# Designing a minibinder for an Aquimarina PLAT domain-containing protein

Target, a PLAT domain-containing protein from Aquimarina (possibly one domain of it): MKFKFTITLSLLLFIGCTKSDDSGIIIEPAGAAEYSITNQSDLDLEVVFTLNGQLNNQPDQSKIIKSKTSTIVFNDGAFGFNPFPSYTFNQIKFYETPKEENNLLLTISTVSDDDWTIIGREDFETGYGLTKFEFTITQESFE

Starting binder: NPPPNELLITEEQLEEVKKKSPAFELYLQRQGIKIVFTKNPDYTFEDLVEAFYKVTGLDLKEVLR

A model of the two together, with the target as the first chain:
Amino acid sequence: MKFKFTITLSLLLFIGCTKSDDSGIIIEPAGAAEYSITNQSDLDLEVVFTLNGQLNNQPDQSKIIKSKTSTIVFNDGAFGFNPFPSYTFNQIKFYETPKEENNLLLTISTVSDDDWTIIGREDFETGYGLTKFEFTITQESFE
Amino acid sequence: NPPPNELLITEEQLEEVKKKSPAFELYLQRQGIKIVFTKNPDYTFEDLVEAFYKVTGLDLKEVLR
């Protein structure tokens, strides 16, 4: 009976495909955030920031943001939620270039989520997706 | 002993984890954890789970669940 031969062949193919394709890996909820700073001022800026909740010390991070441009300054990741600005950043400082103590224009020591605008979202197949945040600094931001 | 700031992983394991968890490398970066590659053919997923727990305090099986 041809039926028995067909079953045997299908079983061999099934075993091979299952071992190669189905690892059983399950992706847990992951969340990501992309942080951009848009410089609407007339000054070329250097932004310097520190992060919350680090297990190990890291040096301050910095990015140059030319006048009237926008730059991605950091990408964050978390398990179980979407990161957000006050979760990610401890302190943000803005310097007029070049970075020197006399060129410090603004220090944000308490990051407020309300000061950031969500400008985009990308869903992951599973998890919390990617949220894109924008902070806009203007000439009026400097006192 | 203080926990190391290095995660021992194979290149193949990292590529598999990145496909399953897009935030994995971003999390390591955020925590100041450096990736160190091993070519040891006997380094298993369970070895990676143990190494990840030592540097993060998290269970990688739950993270990738």

Every structure and binding outcome here is a computed prediction, with nothing measured in the laboratory.

## Helices 1 and 4

What happens when the starting binder receives K20→M in helix 1 and E62→N in helix 4?

The pair is predicted to strengthen binding, and this variant becomes the baseline. Binder K20 only brushes target I27, and M20 has no lasting contact. Binder E62 grazes target E28, whereas N62 forms a backbone-to-backbone hydrogen bond with it. Removing a negative charge beside a glutamate may let the chains approach, though neither change is tested alone. Elsewhere, binder Y27 gains packing against target G77, and binder R30 loses its hydrogen bond to the backbone of target Y87.

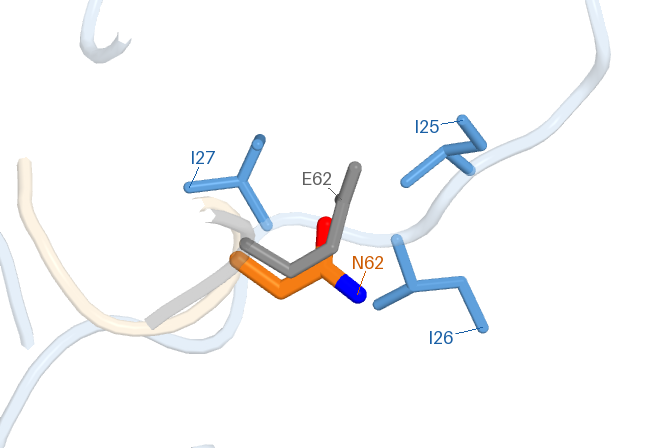
E62→N is shown near target I25, I26 and I27, with the old side chain gray, the new one orange and target residues blue. Dashes in these pictures mark polar contacts in a single prediction; a bond that most other predictions lack is treated as absent in the text.

## The face of helix 2

How does adding a hydroxyl to the binder through A23→S affect the interface?

Binding is predicted to strengthen, and S23 joins the baseline. Alanine rests against target A30. Serine keeps that contact, packs against target G77 and hydrogen-bonds to the backbone of target G31. Glycines leave their backbone accessible, which probably suits a small polar side chain.

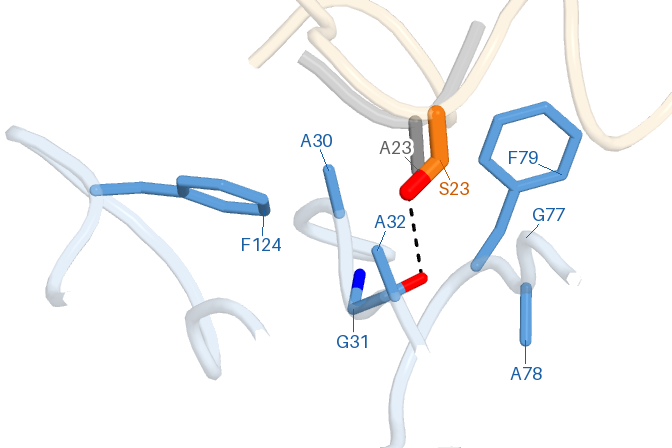
A23→S is shown among target A30, G31, G77 and A78.

What follows from Q31→M, farther along the same binder helix?

This change is predicted to weaken binding greatly, so Q31 stays. Glutamine both lies against target L55 and hydrogen-bonds to its backbone, while the methionine variant cannot be placed reliably on the target. Methionine is similar in length but has no amide, suggesting that packing alone is insufficient here.

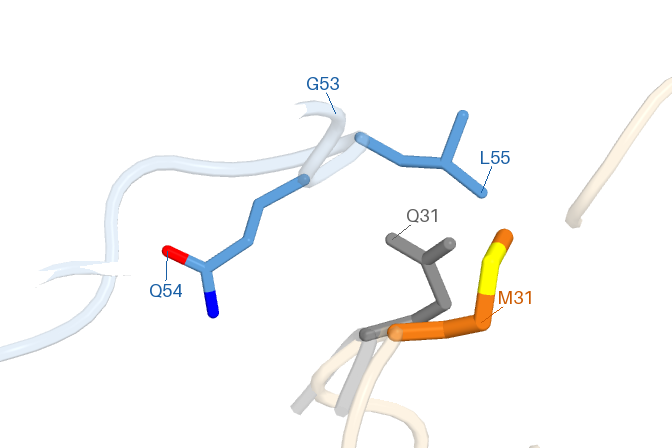
Q31→M is shown beside target G53, Q54 and L55.

How does the binder fare with N5→Q in a loop, plus S23→R and L26→F in helix 2?

The combination is predicted to weaken binding sharply and is dropped. In the baseline, binder N5 skims target N56, S23 sits against target A30 and G77, and L26 covers target N75, D76 and G77. The variant has no dependable bound arrangement. Larger side chains at 23 and 26 may crowd the target's strands, but the individual effects cannot be separated.

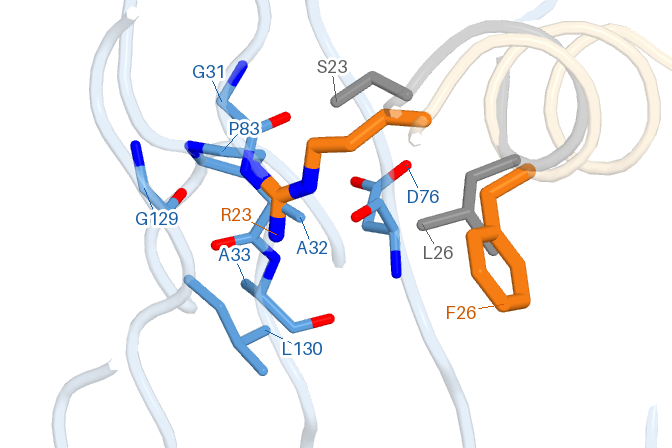
S23→R and L26→F are shown with target residues including G31, A32, A33 and D76.

What if the binder takes S23→G alone?

Glycine is predicted to weaken binding by a wide margin, and serine remains. G23 makes only glancing contact with target A30 and G77, and the hydrogen bond to target G31 disappears. The binder shifts, and its N62 loses the backbone bond to target E28. The missing side chain probably removes an anchor, and glycine may also loosen the helix.

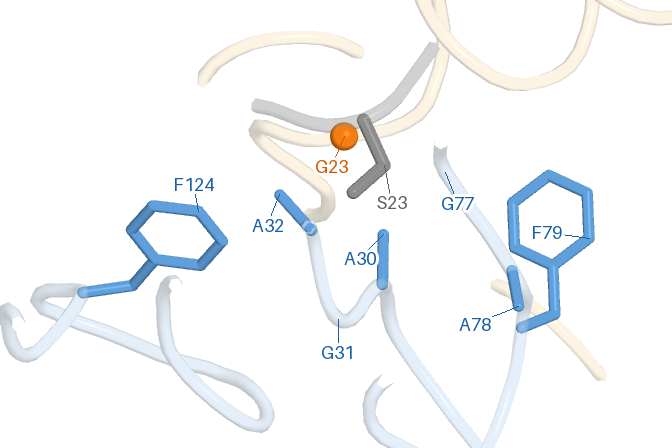
S23→G is shown with target A30, G31, G77 and their neighbors.

## The target strand from N75 to F79

What does V63→T do in binder helix 4?

It is predicted to weaken binding severely and is not kept. Valine packs against target F79, while the threonine variant has no convincing placement. The two side chains are nearly the same shape, so the likely cost is putting a hydroxyl where a methyl group would suit the aromatic ring.

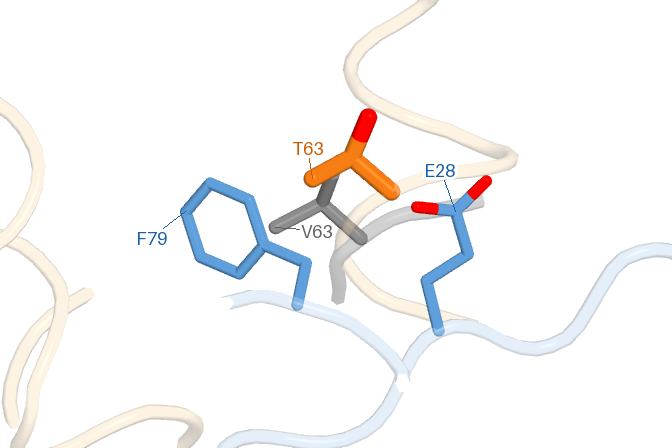
V63→T is shown near target E28 and F79.

How does L26→S in binder helix 2 compare with the baseline?

Binding is predicted to weaken greatly, leaving L26 in place. Leucine spans target N75, D76 and G77; with serine, the binder's position is uncertain. Although this stretch includes polar residues, it seems to offer a surface for nonpolar packing that serine is too short and polar to cover.

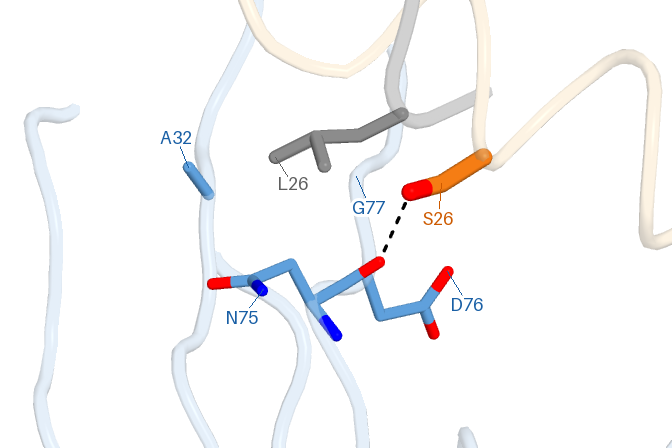
L26→S is shown against target A32, N75, D76 and G77.

What comes of combining L26→V, L58→E and V63→M in the binder?

Together they are predicted to weaken binding drastically, and none is retained. Baseline L26 lies along target N75 to G77, while binder L58 and V63 both meet target F79. No reliable complex emerges for the variant. Shorter reach at 26, a charge beside the ring at 58 or a longer, flexible chain at 63 could each contribute.

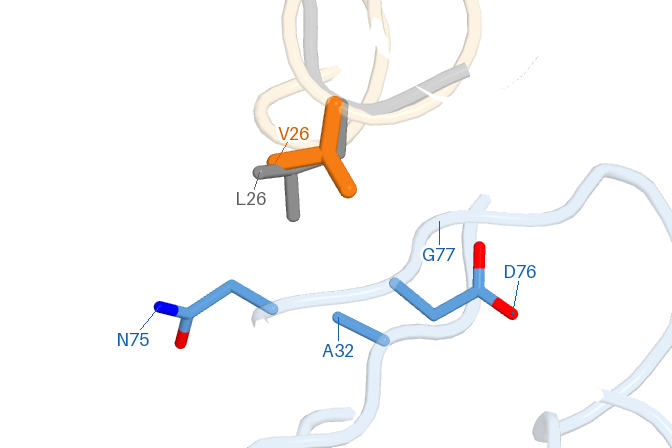
L26→V is shown with target A32, N75, D76 and G77.

## Helix 4 and the neighboring target loop

What is the effect of reversing a binder charge with K61→E?

Predicted binding is essentially unchanged, and the baseline keeps K61. Neither side chain holds a steady contact with the target, which probably explains the tolerance. New hydrogen bonds appear from binder S23 to the backbone of target A78, and from the backbones of binder Q29 and R30 to target Q58, without a clear benefit.

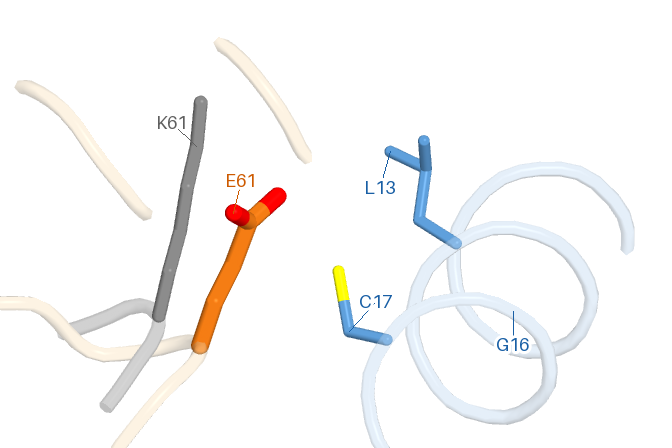
K61→E is shown with target L13, G16 and C17.

And what of N62→F at the next binder position?

Phenylalanine is predicted to weaken binding, so it is set aside. N62 packs against target I26 and shares a backbone hydrogen bond with target E28, whereas F62 merely grazes E28. The binder moves, and its R30 loses contact with target Y87. Since the lost hydrogen bond uses backbone atoms, the bulky ring probably disrupts it indirectly by holding the chains apart.

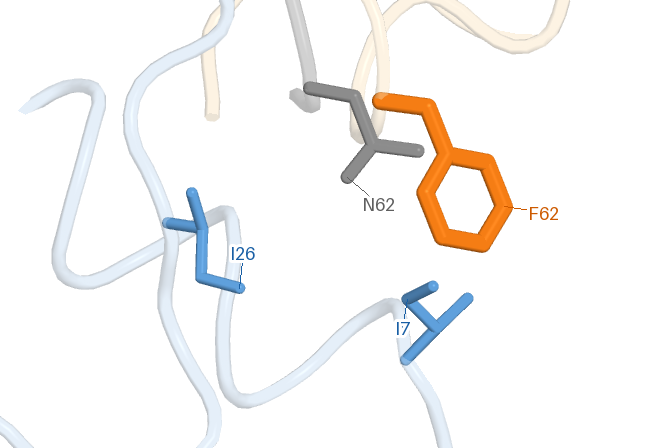
N62→F is shown with target I7 and I26.

## Around target F124 and F79

What happens with S21→Y and P22→R in the binder loop leading into helix 2?

The pair is predicted to weaken binding substantially and is discarded. Baseline S21 lightly touches target A30 and F79, and P22 rests on target F124. The variant's placement is too uncertain to assign contacts. Tyrosine might crowd the interface, or losing proline might cost ring packing and loop rigidity.

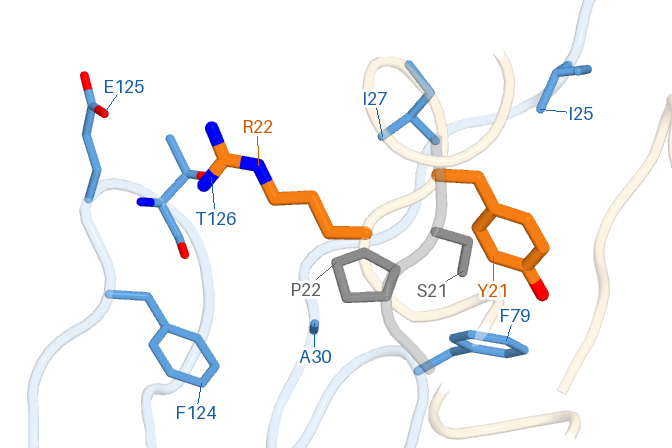
S21→Y and P22→R are shown with target residues including A30, F79 and F124.

How does the binder respond to Y27→A in helix 2?

Alanine is predicted to weaken binding greatly, so Y27 stays. Tyrosine packs against target F79, and alanine touches both A78 and F79 as the binder shifts. Contacts appear between binder M20 and target T126, binder S23 and target G31, and binder F24 and target F79. However, S23 loses its hydrogen bond to G31, and both S23 and L26 leave target G77. The large ring may set the helix at an angle that suits its neighbors.

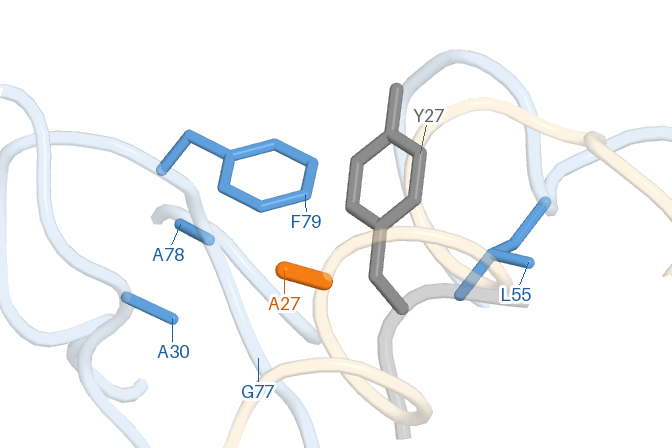
Y27→A is shown among target A30, L55, G77, A78 and F79.

What does one extra carbon do in the binder change V63→I?

Isoleucine is predicted to strengthen binding and enters the baseline. Both residues pack against target F79, and binder R30 loses its packing with target Y87, so the contacts alone do not explain the gain. Isoleucine may fill the space beside the ring better while staying branched and, unlike threonine, nonpolar.

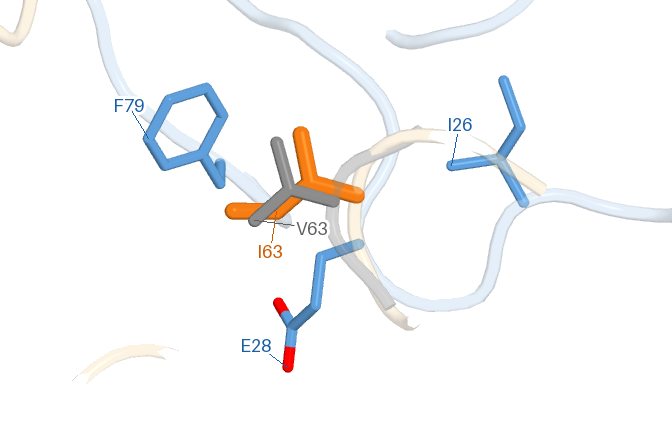
V63→I is shown beside target I26, E28 and F79.

## The ends of helix 2

What follows when R30→Q removes a positive charge from the binder?

Binding is predicted to weaken sharply, and arginine is retained. R30 packs against target D76 and forms a salt bridge with it. It also hydrogen-bonds to the backbone of target N52, while its own backbone bonds to target Q54. The glutamine variant finds no well-defined position, plausibly because it lacks both the charge and the reach.

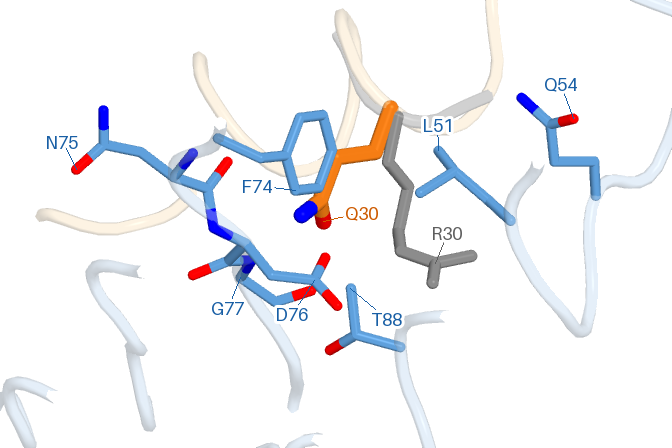
R30→Q is shown with target residues including L51, Q54 and D76.

How do the binder changes P22→E, Q29→S and G32→A perform together?

They are predicted to weaken binding severely, and the baseline stands. There, binder P22 meets target F124, Q29 has no persistent contact, and loop residue G32 just reaches target Q58. The variant gives no trustworthy complex. Replacing proline with a charge beside an aromatic ring is one possible cause, and restricting the turn at G32 is another.

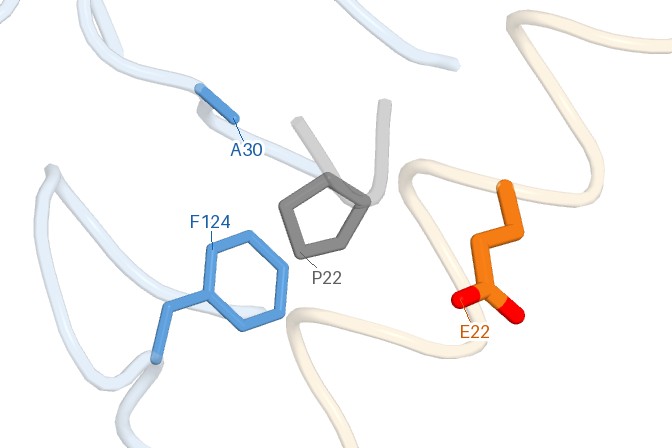
P22→E is shown near target A30 and F124.

## The binder's loops and flanking helices

What results from P22→L together with R65→L at the binder's C terminus?

This variant is predicted to weaken binding greatly and is not adopted. Like proline, L22 packs against target F124. R65 only skirts target G24, I25 and I26, whereas L65 makes a backbone-to-backbone hydrogen bond with I26. Yet the binder shifts, and its N62 loses the backbone bond to target E28. Proline's rigidity may matter beyond its packing, although either change could be responsible.

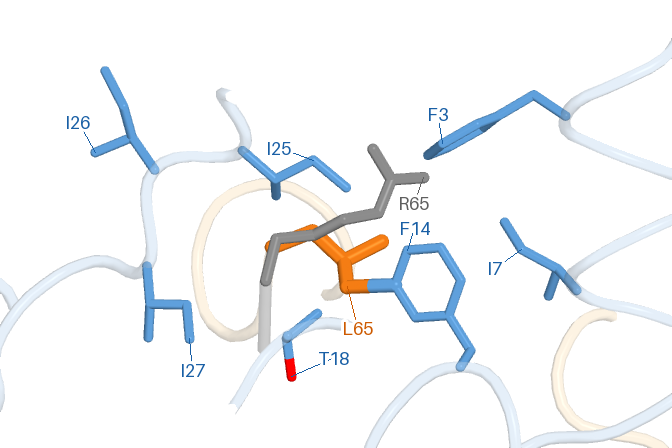
R65→L is shown with target residues including I25, I26 and I27.

What happens when the binder combines P3→K in a loop, M20→K in helix 1 and N62→A in helix 4?

The set is predicted to strengthen binding and becomes the baseline. Position 3 has no steady target contact before or after, and position 20 only brushes target T126 either way. N62 packs against target I27 and makes backbone hydrogen bonds with I27 and E28; A62 keeps the E28 bond and packs against target I26 instead. Binder R65 gains a hydrogen bond to the I26 backbone. Small, helix-favoring alanine may suit this close approach, but no single change can be credited.

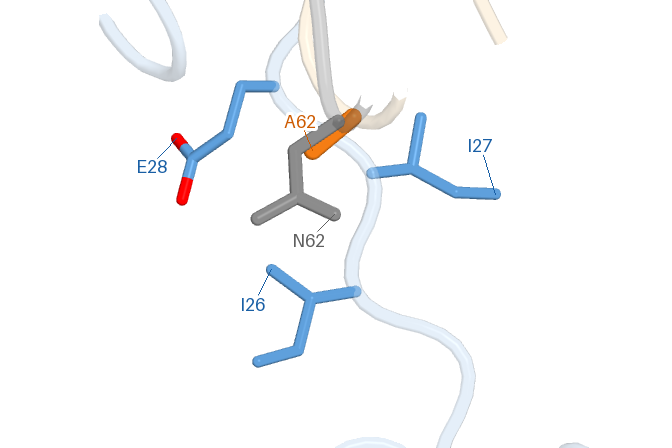
N62→A is shown beside target I26, I27 and E28.

## What the target wants

The best design overall carries P3→K, A23→S, E62→A and V63→I, with position 20 back to its original lysine. Together, these changes are predicted to strengthen binding greatly over the start.

Final binder: NPKPNELLITEEQLEEVKKKSPSFELYLQRQGIKIVFTKNPDYTFEDLVEAFYKVTGLDLKAILR

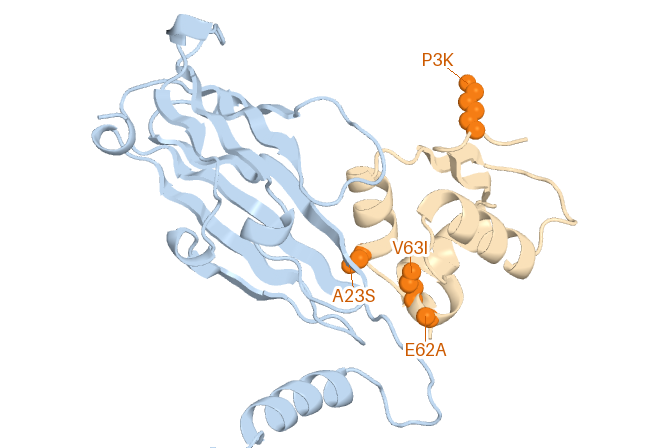
The final complex is shown with the target pale blue, the binder pale orange and side chains that differ from the start as orange spheres.

The predictions favor an interface built on binder helix 2. It calls for a small hydrogen-bonding serine at 23 against the target backbone at G31 and A78, leucine at 26 over target N75 to G77, and a large aromatic at 27 against target F79. Arginine at 30 pairs with target D76, and glutamine at 31 bonds to the target backbone at G53 and L55.

Around that helix, the predictions favor nonpolar packing on target F79, with isoleucine the best residue tried at binder position 63. Binder L58 on the same ring and P22 on target F124 appear worth keeping, though both are changed only in combinations. A compact residue at 62 seems to preserve the backbone bond to target E28.

They disfavor glycine at binder position 23, truncation at 26 or 27, loss of arginine at 30 or the amide at 31, a bulky ring at 62, and a polar side chain at 63.